The target is a carrier domain-containing protein from Thalassobaculum.

Target sequence: MSAERFETVCAVVAETLDVDRAEIDADTCSATLPLWDSLAHLMIINAVEKRFDIVLPRRDAYTVRNVGELAGLVDRQLATGA

Starting antibody Fv, numbered sequentially along each chain: VH: EVQLVESGGGLVQPGGSLRLSCAASGFTVNDYDMSWVRQAPGKGLEWVSLIGENGAITYYADSVKGRFTISRDNSKNTLYLQMNSLRAEDTAVYYCARGTVPFPGIELDVWGQGTLVTVSS VL: DIQMTQSPSSLSASVGDRVTITCQASQDDDGFLNWYQQKPGKAPKLLIYDTTKLETGVPSRFSGSGSGTDFTFTISSLQPEDIATYYCQQLDVDTFTFGQGTKVEIK

Co-folded model of the target and the binder:
């Protein structure tokens, strides 16, 4: 996974939650960032899909544990020809 | 007993405002995603607005964005919908609904009885 | 953006008949579906969530199935109290939407 793709995922998460990019890293999740509630998770998935012009498998997207796993899912989806 | 009761509906002229209330009992509103869903006479259901359990994240349908505001008051265990700049197409029964996000979607497992809003000259 | 197309828009059936309603998503996103029942003059009621799971207190004659873009709601033996409009619902954060509804009547 390229650093550019990872950075883009982090930027989308930060934009969606309206937080500083510096608060977002690979380990960021609902437990470390309380603003990341269930509605926020759905909005993050949608924002990522729009940014990369892909459709993520919803079961996988909603079970990611942190930003790192979300970025990995994006990378896999791009590799399969989203 | 888990219950939601809407109030505040009525007849209002175009351009007017109303505030709908949804009193909850048997649970705490800030533990759940809460929604407003409306149904125009003889029509289907339209999801109007949602507020997440921590209250910082909200959603609005495009048809109401900028005119309606969802909020809650945890001390009164009550959800609100402030409706401004009302239009004839906002005429509907407005339901308040409790949702959770068990993966992967929001299911609305408790509904109120609805309150009618009529926007007419 | 996922659009949900529900069919038929209405149907009439006899007591005891098997009734089937379909809901089709515009995209295959490994999605899930909820089904709601709205009896005349009443608020909607959740029957089925996560495509196949019955909400507490829902009779076993109701079932859901499907995957990909095609989802099915079934009443195995229609009862008089099942006269209602049935709605499917799948989450899309841009358009949080219900299907158009299927009105079920007794012949």
């Amino acid at each position: 996974m390229s650093a550019e793709r990872f950075e883009t995922v982090c930027a989308v998460v930060a934009e969606t939650l309206d937080v500083d990019r510096a608060e977002i890293d690979a380990d960021t999740c609902s437990a470390t960032l309380p603003l990341w509630d269930s509605l926020a998770h759905l909005m993050i998935i949608n924002a990522v899909e729009k940014r990369f012009d892909i459709v993520l498998p919803r079961r996988d997207a909603y079970t990611v544990r942190n930003v790192g796993e979300l970025a990995g899912l994006v990378d896999r989806q791009l590799a399969t020809g989203a | 007993e888990v219950q939601l009761v809407e109030s505040g509906g009525g007849l209002v002229q175009p351009g007017g405002s109303l505030r709908l209330s949804c009193a909850a009992s048997g649970f705490t509103v800030n533990d759940y995603d809460m929604s407003w869903v409306r149904q125009a006479p003889g029509k289907g259901l339209e999801w109007v607005s949602l507020i997440g359990e921590n209250g910082a994240i909200t959603y609005y349908a495009d048809s109401v964005k900028g005119r309606f505001t969802i909020s809650r008051d945890n001390s009164k265990n009550t959800l609100y919908l402030q409706m401004n700049s009302l239009r004839a197409e906002d005429t509907a029964v407005y339901y308040c609904a409790r949702g959770t996000v068990p993966f992967p979607g929001i299911e609305l497992d408790v509904w109120g009885q609805g309150t009618l809003v009529t926007v007419s000259s | 953006d996922i659009q949900m197309t529900q069919s038929p828009s209405s149907l009439s059936a006899s007591v005891g008949d098997r009734v089937t309603i379909t809901c089709q998503a515009s995209q295959d996103d490994d999605g899930f579906l909820n089904w709601y029942q709205q009896k005349p003059g009443k608020a909607p009621k959740l029957l089925i969530y996560d495509t196949t799971k019955l909400e507490t207190g829902v009779p076993s004659r109701f079932s859901g199935s499907g995957s990909g873009t095609d989802f099915t709601f079934t009443i195995s033996s229609l009862q008089p109290e099942d006269i209602a409009t049935y709605y499917c619902q799948q989450l899309d954060v841009d358009t949080f939407t219900f299907g158009q509804g299927t009105k079920v009547e007794i012949k």

All complexes here are modelled, and every binding outcome is a prediction drawn from them, not a measurement.

## Mutant 1

Heavy Gly55, which grazes target Asp37, goes to Leu, and light Asp30, which rests on target Pro57 and Arg59, goes to Glu. The pair comes out far behind the starting design in the prediction. No reliable complex emerges, so contacts cannot assign blame.

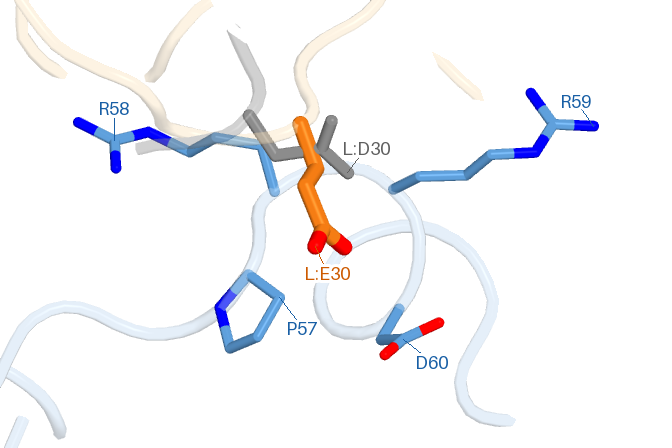
Light Asp30 to Glu near target Pro57, Arg58 and Arg59, with the old side chain gray, the new one orange and target residues blue. Here and below, any dashes link polar atoms that lie close in one sampled model; some don't hold up in repeat predictions, and the text doesn't count them.

## Mutant 2

Heavy Gly55 goes to Arg, and light Phe32, which lies against target Arg59, goes to Leu. The calculation strongly disfavors this and leaves the binding mode uncertain. Both mutants so far replace Gly55, making it a suspect.

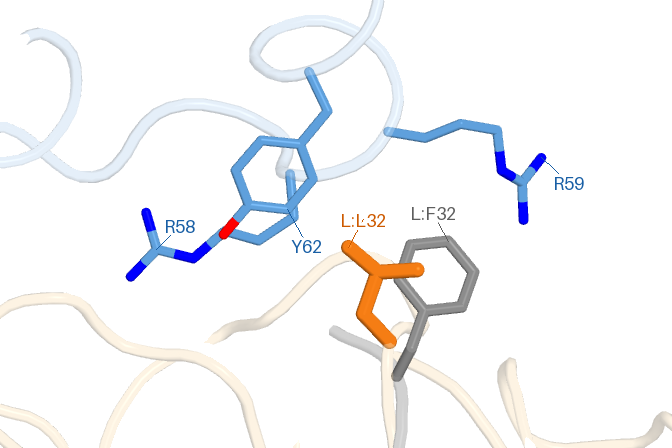
Light Phe32 to Leu beside target Arg58, Arg59 and Tyr62.

## Mutant 3

Heavy Glu53 to Arg replaces an acid that hydrogen-bonds to target Ser38 but sits near the like-charged target Asp37. Heavy Ile57 to Gly removes a side chain covering target Leu39 and Ala40. The predicted effect is strongly negative, with no dependable placement. Lost packing and hydrogen bonding may outweigh any relief of repulsion.

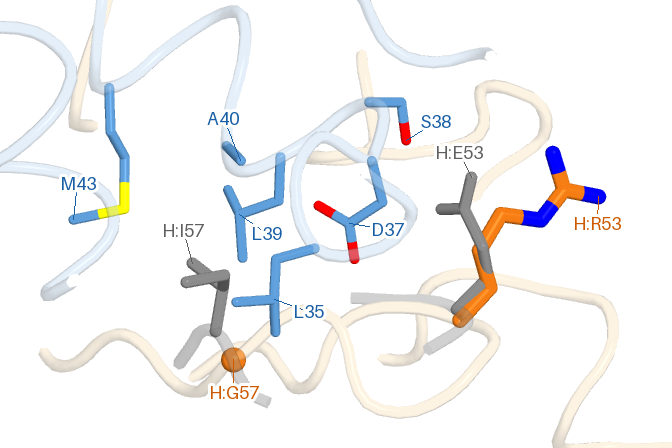
Heavy Glu53 to Arg and Ile57 to Gly, overlaid on the earlier pose near target Asp37 through Ala40.

## Mutant 4

Heavy Ile57 goes to Leu, light Phe32 to Pro, and light Val93, which contacts target Leu42, Met43 and Asn46, to Asp. The modelled interaction gets stronger, and this becomes the running best.

Leu57 keeps target Leu39 and Ala40 and adds Met43, while heavy Glu53 settles against target Ser38. Light Pro32 and Asp93 only brush the target. Leucine's reach along the hydrophobic helix face may help, but no substitution is isolated.

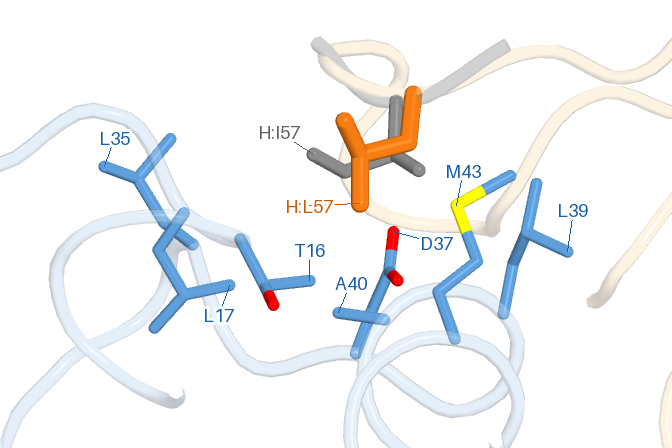
Heavy Ile57 to Leu near target Leu39, Ala40 and Met43.

## Mutant 5

Heavy Gly52, in faint contact with target Asp37 and Leu39, goes to Ala. This is computed to be highly unfavorable, and no convincing complex forms. Perhaps even a methyl group crowds this spot, or CDR-H2 needs glycine's backbone freedom.

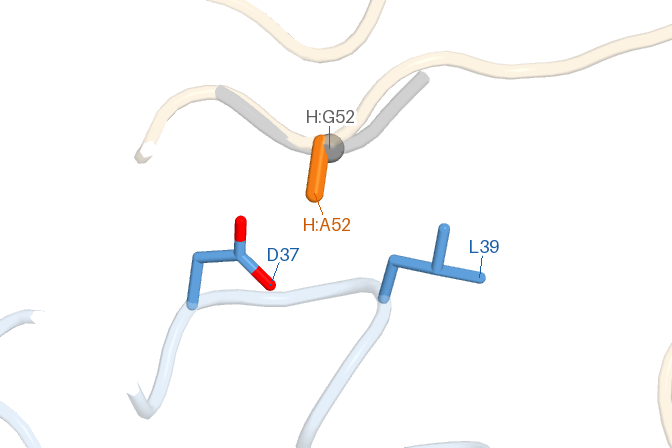
Heavy Gly52 to Ala, overlaid on the earlier pose beside target Asp37 and Leu39.

## Mutant 6

Light Pro32, which skims target Arg58 and Arg59, returns to Phe. Light Asp92, salt-bridged to target Arg58, goes to Ser. The mutant comes out behind in the prediction. Phe32 packs against target Arg59 and Tyr62, but Ser92 loses the bridge, which may cost more than the ring adds.

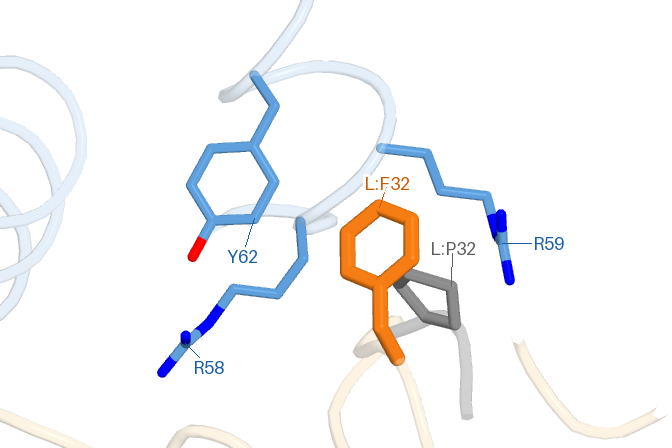
Light Pro32 to Phe beside target Arg58, Arg59 and Tyr62.

## Mutant 7

Light Gln27 goes to Asp and light Gly31 to Glu; they lightly touch target Val55 and Arg58, respectively. The modelled interaction gets much weaker, with no trustworthy pose. CDR-L1 is already rich in aspartate, so more acid might distort it despite the nearby target arginines.

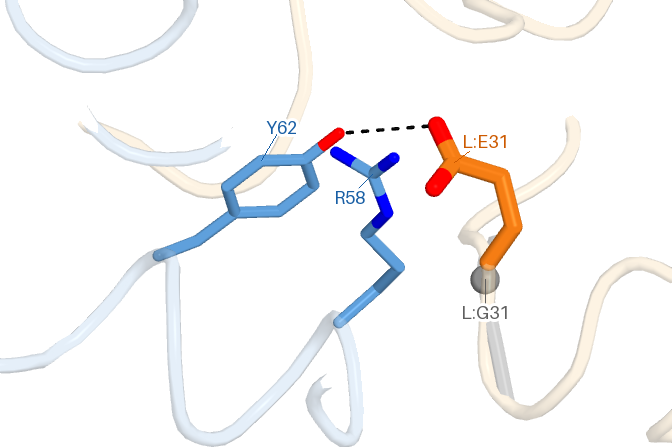
Light Gly31 to Glu near target Arg58 and Tyr62.

## Mutant 8

Heavy Leu50, resting on target Leu39, goes to Val, heavy Gly52 goes to Tyr, and light Phe96, resting on target Leu42, goes to Leu. The calculation heavily disfavors the set and cannot place it confidently. Since alanine alone fares badly at heavy 52, tyrosine could be explanation enough.

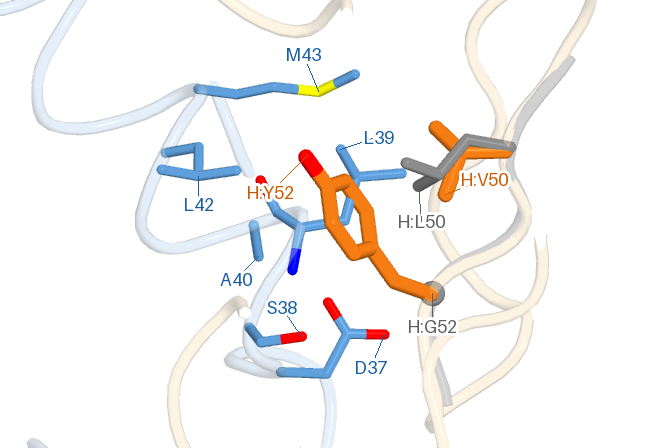
Heavy Gly52 to Tyr and Leu50 to Val, overlaid on the earlier pose near target Asp37, Leu39 and Leu42.

## Mutant 9

Light Asp29 to Ser alters a residue that holds target Arg58 through packing, a salt bridge and a backbone-to-backbone hydrogen bond. The predicted effect is negative. Only the backbone bond survives, suggesting that the carboxylate contributes here.

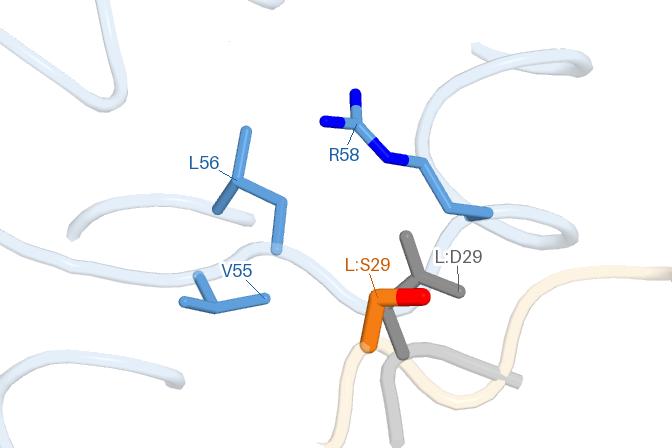
Light Asp29 to Ser near target Val55, Leu56 and Arg58.

## Mutant 10

Heavy Asn54 goes to Thr, and heavy Val101, with no steady target contact, to Ile. Asn54 hydrogen-bonds to the backbone of target Pro34, touches target Leu35 and Asp37, and bonds to Asp37 through its own backbone. The pair comes out ahead in the prediction and becomes the running best.

Thr54 gives up target Pro34 and Leu35 but adds a second hydrogen bond to Asp37, as suits a hydroxyl beside a carboxylate. Ile101 still has no steady partner, so Thr54 is the likelier, though unproven, contributor.

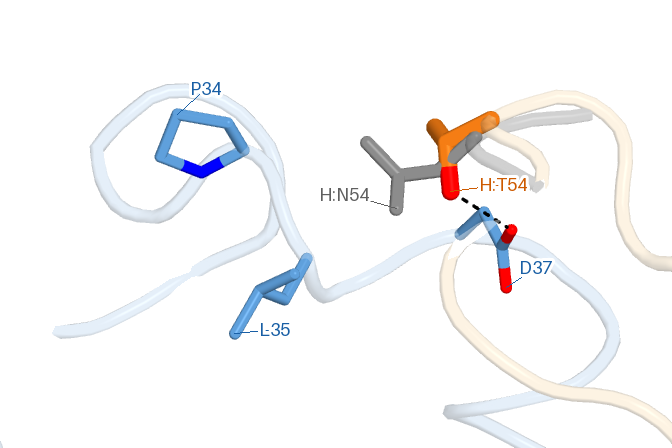
Heavy Asn54 to Thr beside target Pro34, Leu35 and Asp37.

## Mutant 11

Heavy Gly55, at the edge of target Asp37, goes to Arg on its own. The mutant falls far behind in the prediction, without a credible pose. Leucine also fared badly here, albeit in a pair, so the turn probably needs glycine more than a charge partner for Asp37.

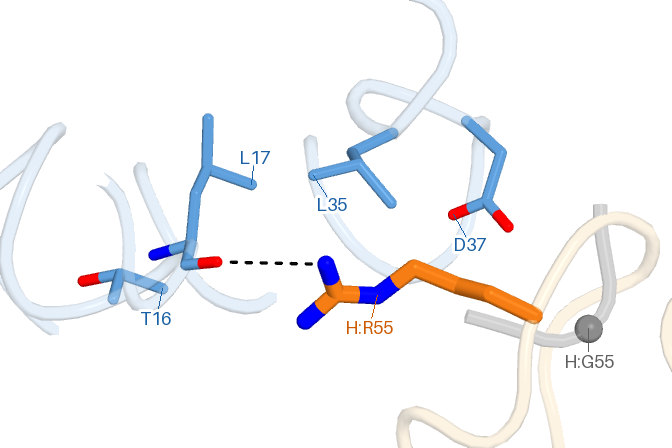
Heavy Gly55 to Arg near target Leu17, Leu35 and Asp37.

## Mutant 12

Heavy Ala56, against target Leu35, goes to Trp, and light Gly31, just touching target Arg58, goes to Ala. The calculation favors the pair, making it the running best.

Trp56 keeps target Leu35 and hydrogen-bonds to the backbone of target Leu17, plausibly through its indole NH. Ala31 packs on target Arg58. Light Asp30 gains a salt bridge to target Arg59, while light Gln27 leaves target Val55. Either substitution could be responsible.

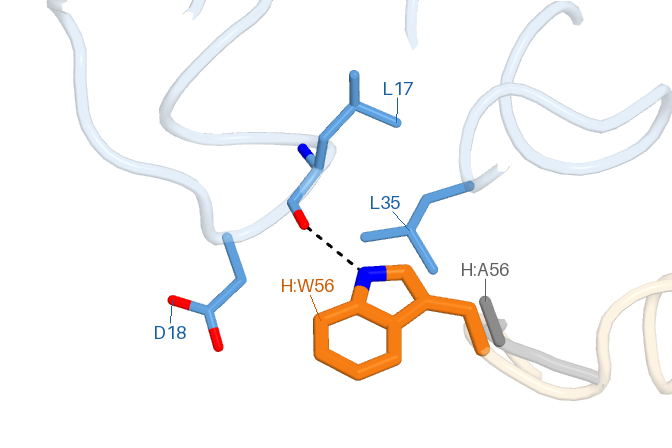
Heavy Ala56 to Trp near target Leu17, Asp18 and Leu35.

## Mutant 13

Heavy Trp56 to Ser removes the ring spanning target Leu17 and Leu35, and light Asp30 to Gly removes an acid paired with target Arg59. The modelled interaction weakens sharply.

Ser56 still packs on target Leu35 and bonds to its backbone, but loses Leu17. The Asp30 bridge disappears, and light Asp29 and Ala31 lose contacts with target Arg58. Loosening both ends of the interface probably explains the drop.

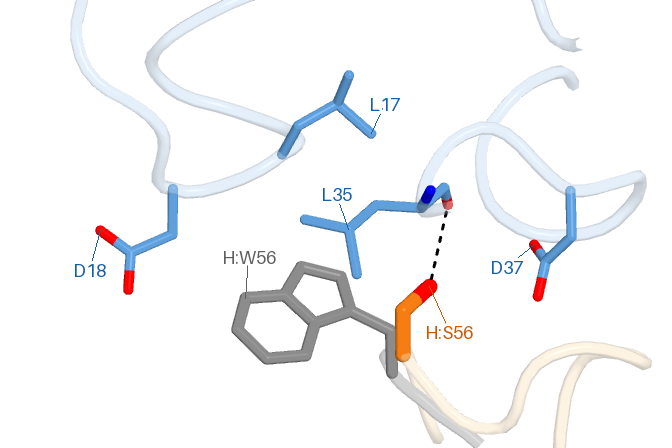
Heavy Trp56 to Ser near target Leu17, Leu35 and Asp37.

## Mutant 14

Heavy Pro104 in CDR-H3, which packs only on target Tyr62, goes to Leu. The predicted effect is positive, and the running best takes it on.

Leu104 reaches target His41, Leu42, Ile45, Arg58, Ala61 and Tyr62, and heavy Ile101 now meets target Leu39 and Leu42. Leucine seems to fill a largely nonpolar pocket between helices, though removing proline may also free the loop.

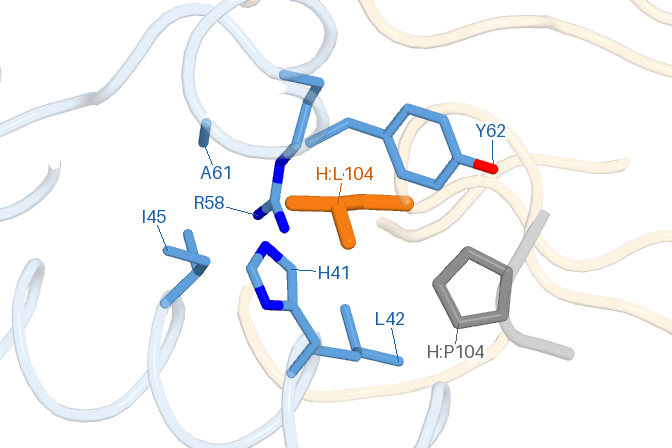
Heavy Pro104 to Leu among target His41, Leu42, Ile45 and Tyr62, with the old binder overlaid on the new pose.

## Mutant 15

Heavy Leu104, in that pocket, goes to Gly. Light Leu91, on target Leu42, goes to Phe, and light Asp92, now without a steady contact, to Tyr. The combination is computed to be unfavorable.

The binder shifts, with Gly104 hardly touching the target. Phe91 adds target Met43 and Tyr92 grazes target Asn46 and Lys50, but heavy Leu57 loses target Met43 and light Asp29 loosens from target Arg58. Both the emptied pocket and the shift may contribute.

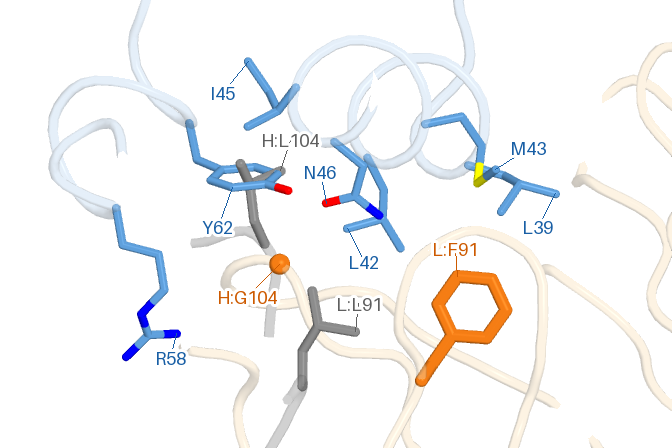
Heavy Leu104 to Gly and light Leu91 to Phe near target Leu42, Met43 and Tyr62.

## Mutant 16

Heavy Asp33, hydrogen-bonded to target Ser38, goes to Pro, heavy Leu104 again goes to Gly, and heavy Gly105, with no steady contact, goes to Asn. The prediction is about level, so the running best stays.

The Asp33 bond, most pocket packing and light Asp29's hold on target Arg58 vanish, and Asn105 finds no partner. Light Asp30 gains a bond to the target Arg58 backbone, and heavy Glu53 packs on target Ser38. These contacts hardly explain the tie, which suggests that Leu104 and Asp29's contacts are not indispensable.

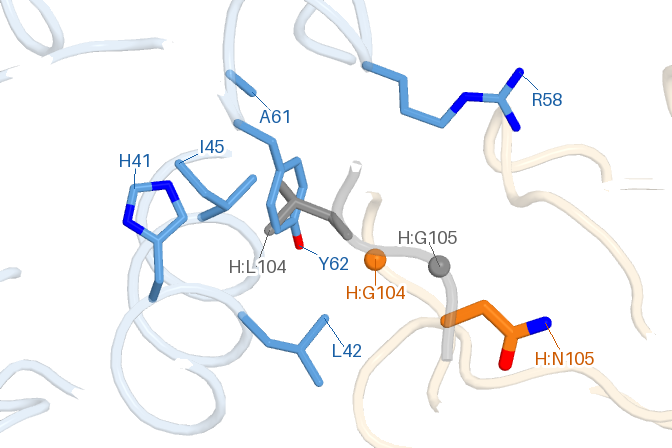
Heavy Leu104 to Gly and Gly105 to Asn near target Leu42, Ile45 and Tyr62.

## What the predictions favor

The overall best is mutant 14, predicted to be far ahead of the start. It carries heavy Thr54, Trp56, Leu57, Ile101 and Leu104, with light Ala31, Pro32 and Asp93.

Final sequence: VH: EVQLVESGGGLVQPGGSLRLSCAASGFTVNDYDMSWVRQAPGKGLEWVSLIGETGWLTYYADSVKGRFTISRDNSKNTLYLQMNSLRAEDTAVYYCARGTIPFLGIELDVWGQGTLVTVSS VL: DIQMTQSPSSLSASVGDRVTITCQASQDDDAPLNWYQQKPGKAPKLLIYDTTKLETGVPSRFSGSGSGTDFTFTISSLQPEDIATYYCQQLDDDTFTFGQGTKVEIK

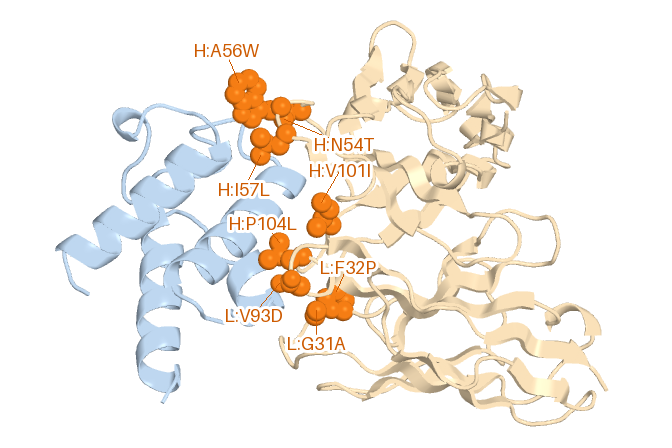
The final complex, with the target pale blue, the binder pale orange and side chains that differ from the start as orange spheres.

The predictions favor nonpolar side chains over target Leu39, Leu42, Met43 and Tyr62, supplied by heavy Leu50, Leu57, Ile101, Phe103, Leu104 and Ile106 and light Leu91 and Phe96. At heavy 104, leucine is preferred to proline.

Target Asp37 and Ser38 suit hydrogen-bonding partners, here heavy Asp33, Glu53 and Thr54, with heavy Trp56 extending to target Leu17 and Leu35. Target Arg58, Arg59 and Lys50 suit well-placed acids: light Asp29, Asp30, Asp50 and Asp94.

The calculations argue against replacing heavy Gly52 or Gly55, stripping acids that form salt bridges and, more tentatively, crowding extra acids into CDR-L1.